# Changing a minibinder against a DUF177 domain-containing protein

The target is a DUF177 domain-containing protein from Bacteroidota.

Target sequence: MLATDSRFTILFSDVDGRSGAYSRSVGGVFFTDRESWGVHDASFGVEVEGRCEGHKYEFTVRLEGSVVLECDRCLQPMDLPMEFEGVLKVERRAGLTDSFDGEEWTMGDSSEGVDIAPYIRESVYLSLPMRHYHGMEGTLEEDCNPEMLARLGGEAVEGEGKLGELFTEELAEARRKLLGQ

Starting binder: NKRRRRRRRRLLRIMKFLKSQMRRIERRLENFLYMKERGQPIDKALVEKLFDKYEKFRAKYLYFKKKYEKAQ

In silico complex, binder last:
């Protein structure tokens, strides 16, 4: 296994003609674009089982760990336990274009390995819940910060708001009103 | 084909998630506007963070929206 802070490369030679097993811990630096997904931090144990049949490889990837999100209610950090299991299929042959659709990866045979970090990152991001709040499964209701709720004016009401589907001008006006610009 | 449909479904899922995060922030900002209209104090540092977070989600949403439209 060839690994850096943001890569998880599996050598095809370590899988050819046999099954291989790999494990590694990954942290926040591994999730290089996490801020764009609202993820403040992440910590996962990663287990990978690889097998090969001809020029086709299957990597069973298991993730177990947690992410730090912002609670929808109080906006304070929330540790959310997460698990994932999936299969990444790689076809490796001369003449194939490097192409990944989130589940299947095709590539030419010039590379000695495949970096499965993009698969791992996407698997985590696609597993994130639409709603995340203290009191959901795996979290504690009592961790919701009442002082922050008071500063926020209570909980936001679900439903369609006036700022929904905003044009840039309406958002800029809201910013000016709230921040005094 | 099968790979094209998978990619389009994944893009839609991504867009739905990002949109849901934007709507949560929008409603929170609306609550702050309501508070300000009533003379209640506003935590400007928190408001600034919400706008920054909103812009990051919006940029990512627009990026994936363009990819989805090209996959038509």
């Amino acid at each position: 296994m060839l690994a850096t802070d943001s890569r998880f490369t599996i050598l095809f030679s370590d899988v050819d003609g046999r099954s291989g097993a790999y494990s590694r811990s990954v942290g926040g630096v591994f999730f290089t674009d996490r801020e764009s997904w609202g993820v403040h931090d992440a910590s996962f144990g990663v287990e990978v089982e690889g097998r090969c049949e001809g020029h086709k490889y299957e990597f069973t990837v298991r993730l177990e760990g947690s992410v730090v999100l912002e609670c929808d209610r109080c906006l304070q950090p929330m540790d959310l336990p997460m698990e994932f299991e999936g299969v990444l299929k790689v076809e490796r042959r001369a003449g194939l274009t490097d192409s990944f659709d989130g589940e299947e990866w095709t590539m030419g045979d010039s590379s000695e390995g495949v970096d499965i970090a993009p698969y791992i990152r996407e698997s985590v991001y696609l597993s994130l819940p639409m709603r995340h709040y203290h009191g959901m499964e795996g979290t504690l209701e009592e961790d919701c910060n009442p002082e922050m709720l008071a500063r926020l004016g209570g909980e936001a009401v679900e439903g369609e708001g006036k700022l929904g589907e905003l044009f840039t001008e309406e958002l800029a006006e809201a910013r000016r009103k709230l921040l005094g610009q | 084909n099968k790979r094209r449909r998978r990619r389009r479904r994944r893009l839609l899922r991504i867009m739905k998630f990002l949109k849901s995060q934007m709507r949560r922030i929008e409603r929170r900002l609306e609550n702050f506007l309501y508070m300000k209209e009533r003379g209640q104090p506003i935590d400007k540092a928190l408001v600034e963070k919400l706008f920054d977070k909103y812009e990051k989600f919006r940029a990512k949403y627009l990026y994936f929206k363009k990819k989805y439209e090209k996959a038509q």

All structures and binding outcomes here are computed predictions, not laboratory measurements.

## 1. Arg6 to Gln, Asn31 to Asp, Asp43 to Gly

Each candidate changes the reference, the best binder so far, which is initially the starting design. In the binder's first helix, Arg6 forms salt bridges with target Asp101, Glu103 and Glu104, while Asn31 grazes target Leu152, Glu155 and Ala156. Asp43, in the binder's loop, pairs with target Arg151.

Computed binding goes down sharply, and the changes are dropped. The binder cannot be placed reliably, so its new contacts are unknown. Lost charge pairs, repulsion near target Glu155 and a looser loop may all contribute.

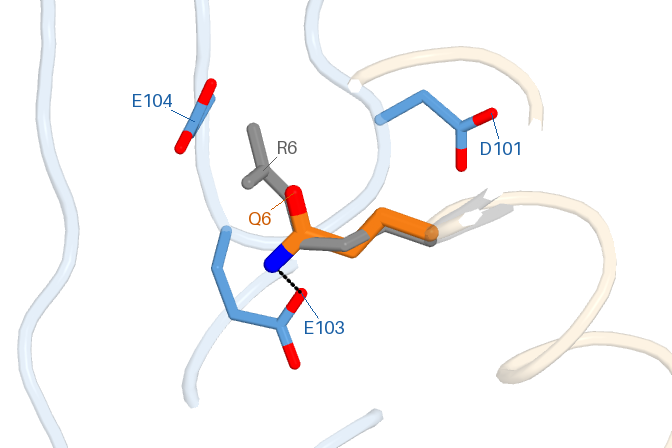
Arg6 to Gln beside target Asp101, Glu103 and Glu104, with the old side chain gray, the new one orange and target residues blue. Only one of the repeated predictions is pictured each time, with dashes for its possible hydrogen bonds; the text goes by what most predictions agree on, which may be fewer bonds.

## 2. Arg24 to Tyr, Glu26 to Ile, Phe57 to Met

Binder Arg24 pairs with target Asp72, close to the target's like-charged Arg131, and Glu26 rests against target Leu163. Phe57, in the binder's second helix, covers target Trp37 and Gly38.

Computed binding goes down, so the reference stands. Tyrosine hydrogen-bonds to Arg131 but cannot form the salt bridge, isoleucine keeps Leu163, and methionine retains only Trp37. Losing an aromatic ring beside tryptophan is one plausible cost, though no change is isolated.

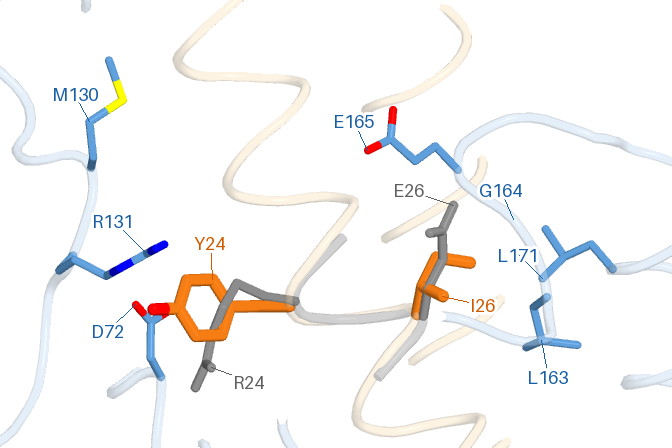
Arg24 to Tyr and Glu26 to Ile, with target Asp72, Arg131 and Leu163.

## 3. Arg23 to Glu, Arg27 to Ala, Glu30 to Asn

These first-helix positions face a glycine-rich stretch of the target. Arg23 brushes target Glu160, Arg27 hydrogen-bonds to the backbone of target Gly159, and Glu30 lies along target Gly161 to Leu163, also bonding to backbone.

Computed binding goes up, and all three changes enter the reference. Yet Glu23 and Asn30 hold no lasting contact, and Ala27 only skims the target. Elsewhere, binder Ser20 bonds to the backbone of target Met130, and binder Arg28 trades a backbone bond with target Asp72 for one with Leu152. The contacts do not clearly explain the gain; releasing a probably flexible segment may help.

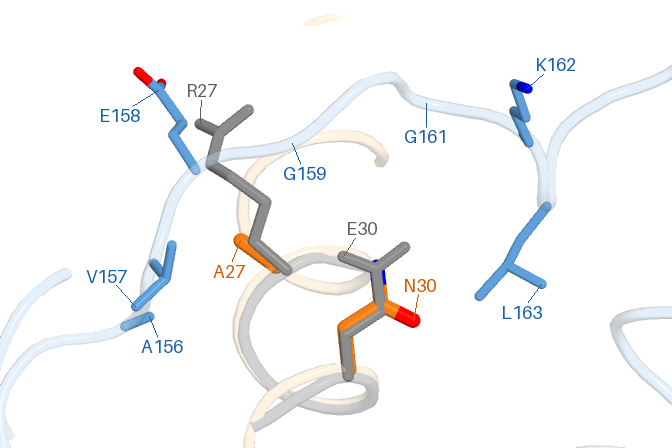
Glu30 to Asn and Arg27 to Ala, with target Ala156, Gly159, Lys162 and Leu163.

## 4. Arg3 to Met, Glu26 to Asn, Tyr61 to Phe

Binder Arg3 lightly meets the patch around target Asp101 and Glu104. Glu26 hydrogen-bonds to the target backbone at Leu163 and Gly164, and second-helix Tyr61 just reaches target Glu165.

Computed binding stays about level, and the reference is kept. Phe61 now contacts target Phe167, while Met3 and Asn26 make only glancing contact. The new aromatic packing may offset the lost hydrogen bonds.

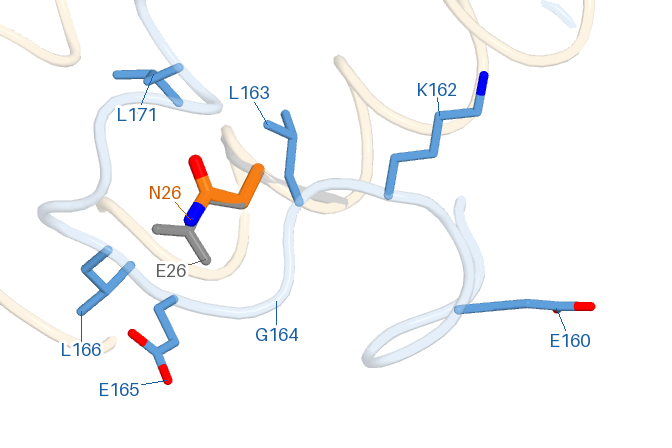
Glu26 to Asn, with target Leu163, Gly164, Glu165 and Leu166.

## 5. Glu55 to Asp

Glu55, in the binder's second helix, has no consistent target partner.

Shortening it leaves computed binding essentially unchanged, so it is not carried forward. Asp55 does form a salt bridge with target Arg175. Exposed charge pairs often yield little because water already solvates both partners, which may apply here.

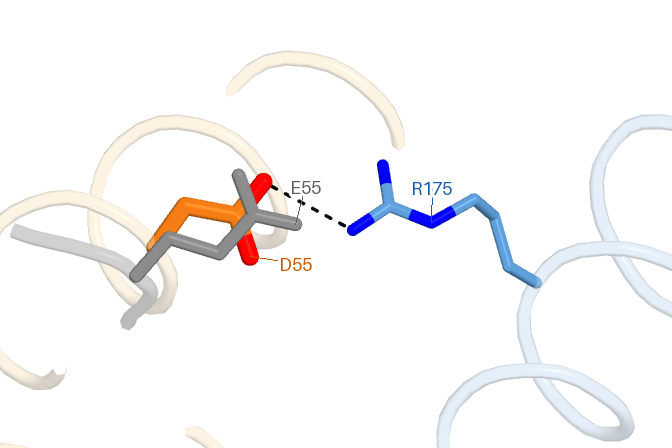
Glu55 to Asp, with target Arg175.

## 6. Leu46 to Gln

Leu46, early in the binder's second helix, sits against target Leu152.

Computed binding hardly moves, and leucine stays. Glutamine leans on target Leu75 instead, while binder Asn31 shifts its backbone bonding from target Leu152 to Gly154 and Glu155. The site may be open enough to accommodate a polar tip.

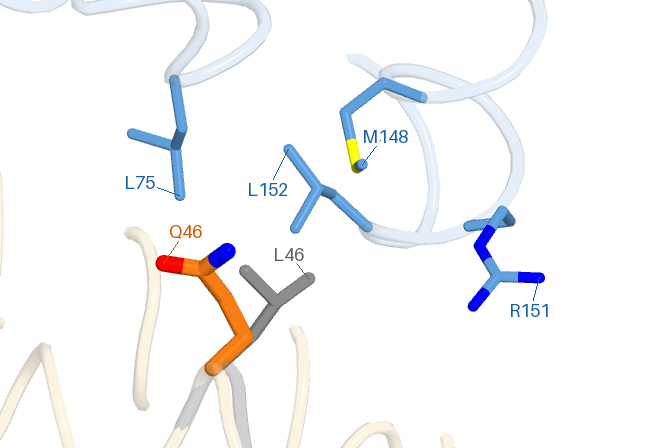
Leu46 to Gln, with target Leu75, Met148, Arg151 and Leu152.

## 7. Arg3 to Asn

Near the binder's amino terminus, Arg3 makes faint contact with target Ser99, Asp101, Glu104 and Thr106.

The candidate matches the reference in computed binding and is set aside. Asn3 only brushes Glu104. Binder Arg6 loses its salt bridges to Asp101 and Glu103, but binder Arg7 and Arg10 take up Asp101, suggesting that neighboring arginines can cover for one another.

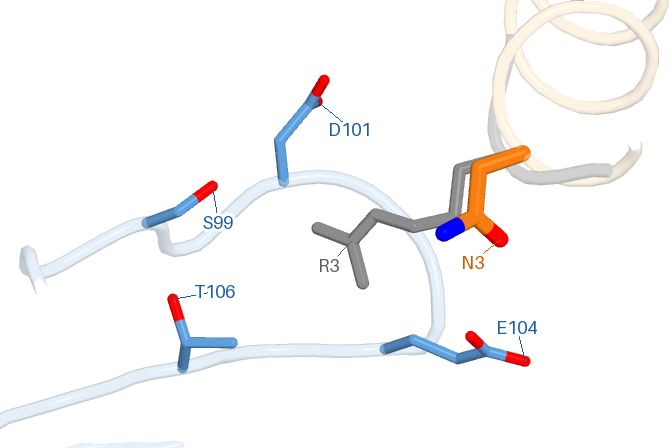
Arg3 to Asn, with target Ser99, Asp101, Glu104 and Thr106.

## 8. Ile14 to Leu

Ile14, in the binder's first helix, nestles against target Trp37 and Leu126.

With this single change computed binding goes up, and Leu14 joins the reference. Leucine keeps both partners and also reaches target Glu122 and Tyr125. Nearby, binder Arg10 gains a bond to the backbone of target Gly102 and a salt bridge with target Glu103. Leucine branches one carbon farther from the backbone, which probably fits this largely hydrophobic surface better; its stronger preference for helices may also help.

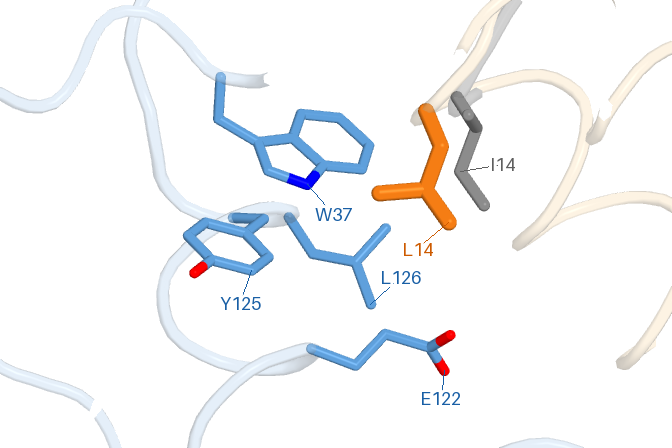
Ile14 to Leu, with target Trp37, Glu122, Tyr125 and Leu126.

## 9. Glu37 to Asp, Leu46 to Ile, Glu55 to Asp

Binder Glu37, late in the first helix, has no regular target contact. Leu46 touches target Leu75 and Leu152, and Glu55 grazes target Leu171.

Computed binding holds steady, and nothing is adopted. Asp37 remains unengaged, Ile46 keeps only Leu152, and Asp55 again pairs with target Arg175. These conservative changes seem either to matter little or to cancel.

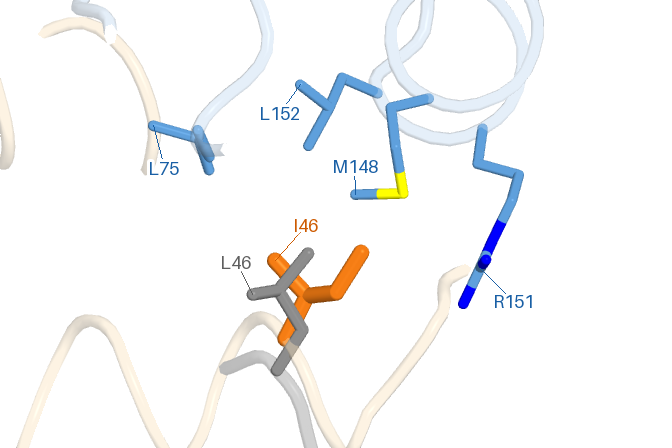
Leu46 to Ile, with target Leu75 and Leu152.

## 10. Arg24 to Val

Binder Arg24 forms a salt bridge with target Asp72 and bonds to the backbone of target Met130, but lies near the target's Arg131.

There is no appreciable shift in computed binding, so arginine remains. Valine fits against Asp72 and Arg131, while binder Ser20 gains hydrogen bonds to Met130 and Arg131. Those bonds and relief from charge repulsion may repay what is lost.

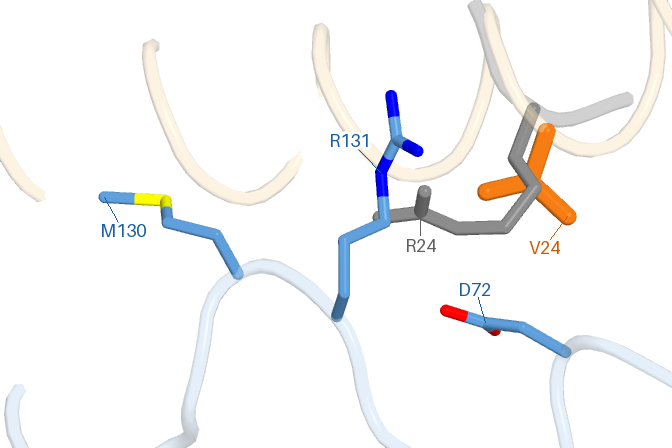
Arg24 to Val, with target Asp72, Met130 and Arg131.

## 11. Arg10 to Ile, Gln21 to Arg, Arg24 to Val

Binder Arg10 pairs with target Glu103 and Glu122 and bonds to the target backbone at Gly102. Gln21, midway along the first helix, hydrogen-bonds to target Met130 and His132, and Arg24 pairs with target Asp72.

Computed binding is much the same, leaving the reference in place. Ile10 rests on target Gly102 and Leu126. Arg21 preserves glutamine's hydrogen bonds and takes over the Asp72 salt bridge that Val24 cannot make, so that charge can apparently come from either position.

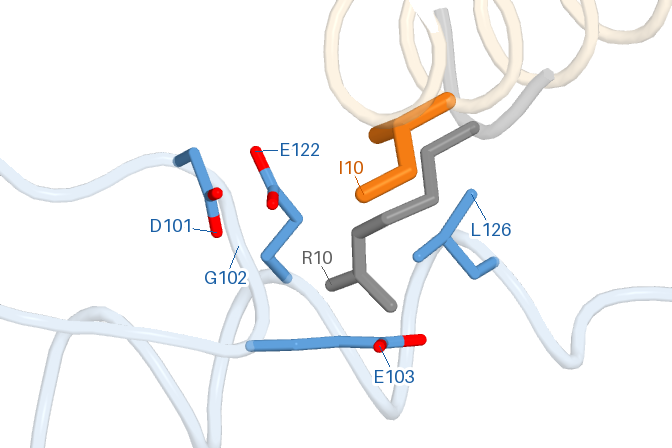
Arg10 to Ile, with target Gly102, Glu103, Glu122 and Leu126.

## 12. Arg6 to Thr, Arg13 to Glu, Phe51 to Leu

Binder Arg6 pairs with target Glu103 and Glu104, and Arg13 bonds to the target backbone at Leu126 and Leu128. Second-helix Phe51 spans target Leu171, Ala174, Arg175 and Leu178.

Computed binding stays near that of the reference, which is retained. Thr6 touches target Asp101 and Glu103, Glu13 scarcely reaches Leu126, and Leu51 keeps only Arg175. New contacts may compensate: binder Lys2 pairs with Glu104, and binder Leu29 meets Leu178.

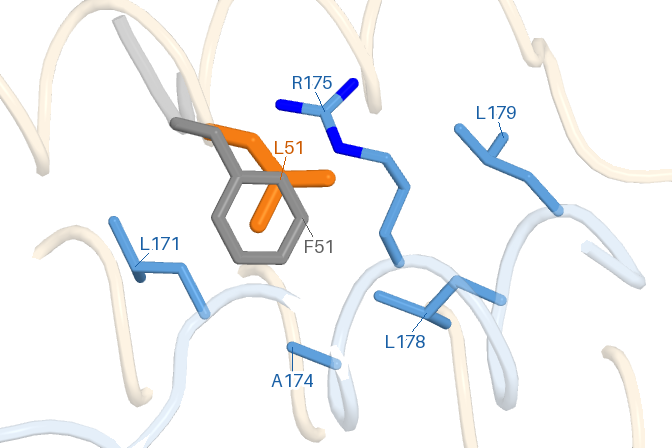
Phe51 to Leu, with target Leu171, Ala174, Arg175 and Leu178.

## 13. Lys19 to Pro

Lys19 lies in the middle of the binder's first helix, without a stable target contact.

Computed binding goes down, and the change is rejected. Proline has no target partner either, but binder Arg13 and Arg24 lose their bonds to the target backbone at Leu126 and Met130, respectively. Lacking the amide hydrogen that a helix needs, proline probably distorts the helix and displaces residues on both sides.

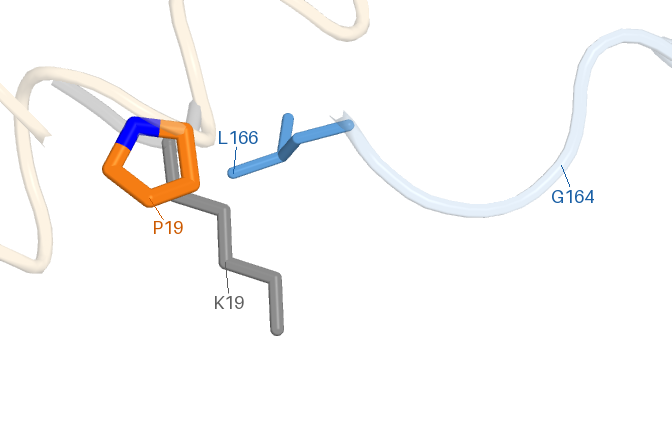
Lys19 to Pro, with target Gly164 and Leu166.

## 14. Lys49 to Tyr

Lys49, in the binder's second helix, makes no sustained contact with the target.

The change has little effect on computed binding and is not kept. Tyrosine lies against target Glu70 and hydrogen-bonds to it, perhaps earning no more than it costs to displace water from that acid.

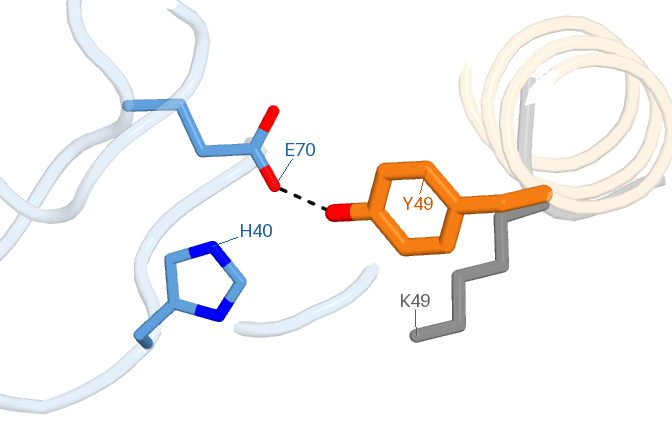
Lys49 to Tyr, with target His40 and Glu70.

## 15. Arg28 to His, Tyr54 to His, Glu55 to Asp

Arg28, in the binder's first helix, bonds to the target backbone at Asp72, Arg73 and Gly154 and touches target Leu152. Binder Tyr54 rests on target Leu171, which Glu55 only skims.

Computed binding comes out about even, so the reference continues. His28 keeps the Asp72 bond and contacts target Leu75, Leu152 and Val157. His54 retains Leu171, and Asp55 pairs with target Arg175. Ring packing may make up for part of arginine's hydrogen bonding.

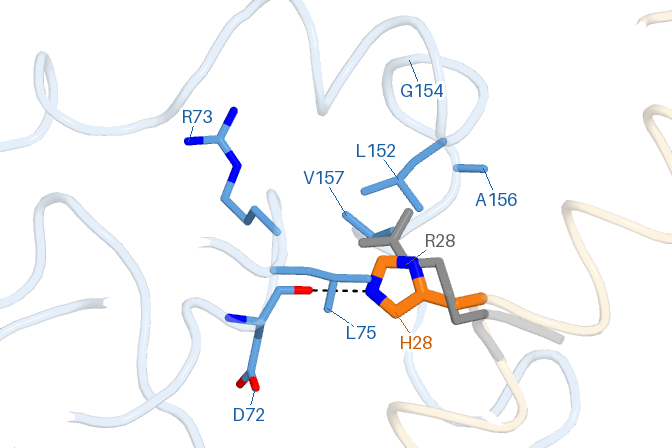
Arg28 to His, with target Asp72, Leu75, Leu152 and Val157.

## 16. Arg10 to Ile, Arg28 to His, Lys49 to Tyr

In the reference, binder Arg10 pairs with target Glu103 and Glu122, Arg28 links the target loops around Asp72 and Gly154, and Lys49 is unengaged.

Together the changes leave computed binding roughly where it was, and none is retained. Ile10 meets target Leu126, His28 bonds to the Asp72 backbone and touches target Ala156, and Tyr49 bonds to target Glu70. New contacts appear to balance lost ones.

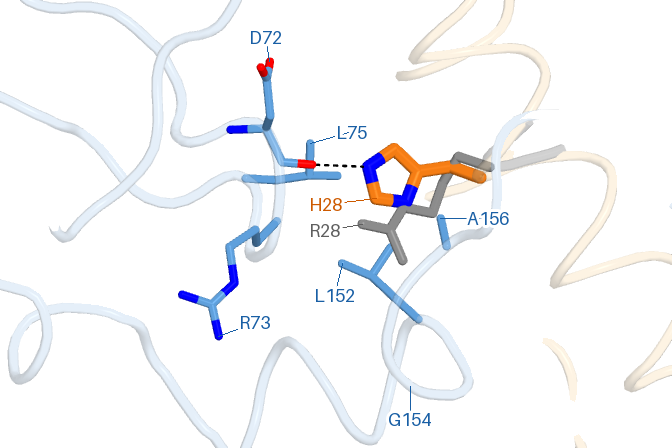
Arg28 to His, with target Asp72, Arg73, Gly154 and Ala156.

## 17. Lys16 to Gln, Glu48 to Gln, Lys53 to Met

Binder Lys16 lies against target Met130. On the second helix, Glu48 touches target Leu179, and Lys53 pairs with target Glu70.

Neither computed binding nor the choice of reference shifts appreciably. Both glutamines make only light contact, and Met53 stays against Glu70 without a charge. Binder Lys49 takes over that salt bridge, which may cushion the loss.

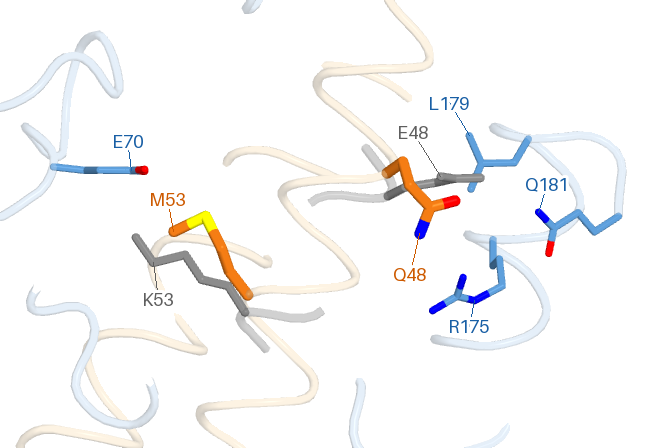
Glu48 to Gln and Lys53 to Met, with target Glu70, Arg175 and Leu179.

## 18. Arg28 to His

Binder Arg28, which bonds to the target backbone at Asp72, Arg73 and Gly154, now changes alone.

Computed binding is again about unchanged, and arginine is kept. Histidine holds the Asp72 bond and settles against target Leu75 and Ala156. Binder Arg24 exchanges its salt bridge and its bond to target Met130 for backbone bonds to Asp72 and Ala156. These loops seem to accept more than one bonding arrangement.

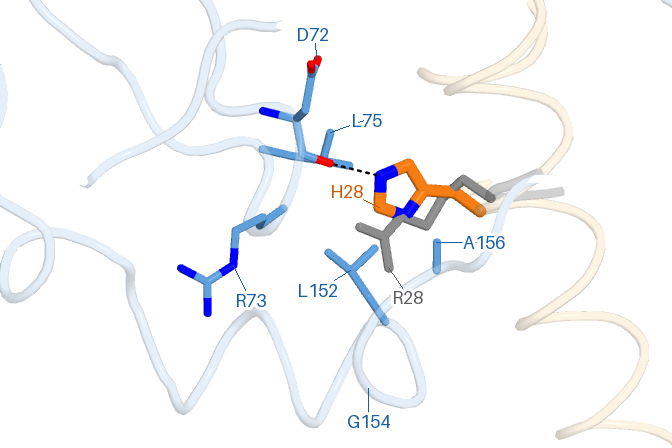
Arg28 to His, with target Asp72, Leu75, Gly154 and Ala156.

## What the predictions favor

The best design carries Ile14 to Leu, Arg23 to Glu, Arg27 to Ala and Glu30 to Asn. Its computed binding is above that of the starting binder, and its interface is confidently predicted.

Final binder: NKRRRRRRRRLLRLMKFLKSQMERIEARLNNFLYMKERGQPIDKALVEKLFDKYEKFRAKYLYFKKKYEKAQ

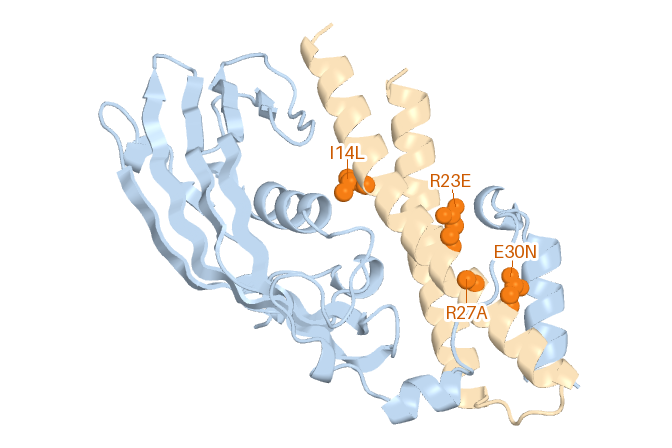
The final complex, with the target pale blue, the binder pale orange and side chains that differ from the start as orange spheres.

The predictions favor two intact helices presenting hydrophobic side chains. Binder Leu14, Phe17, Leu18, Phe57 and Phe64 gather around target Trp37, and leucine over isoleucine at position 14 is the only gain traced to a single change. Binder Phe32, Leu33, Val47 and Phe51 form another cluster around target Leu178, although one candidate tolerates leucine at 51.

Around these clusters, the modelled binder offers positive side chains at 3, 6 and 10 to the target's acidic Asp101 to Glu104 stretch, and hydrogen-bond donors at 13, 21 and 28 to target backbone. Many such polar contacts appear replaceable, often because a neighbor steps in. Glu23, Ala27 and Asn30 are favored as a group, despite making little contact.

The predictions argue against proline within the first helix, and against the combined changes tried at binder positions 6, 31 and 43 or at 24, 26 and 57, where individual blame is unresolved. Extra polar contacts from positions 49 and 55 leave computed binding level, so a new contact alone is no assurance of a better design.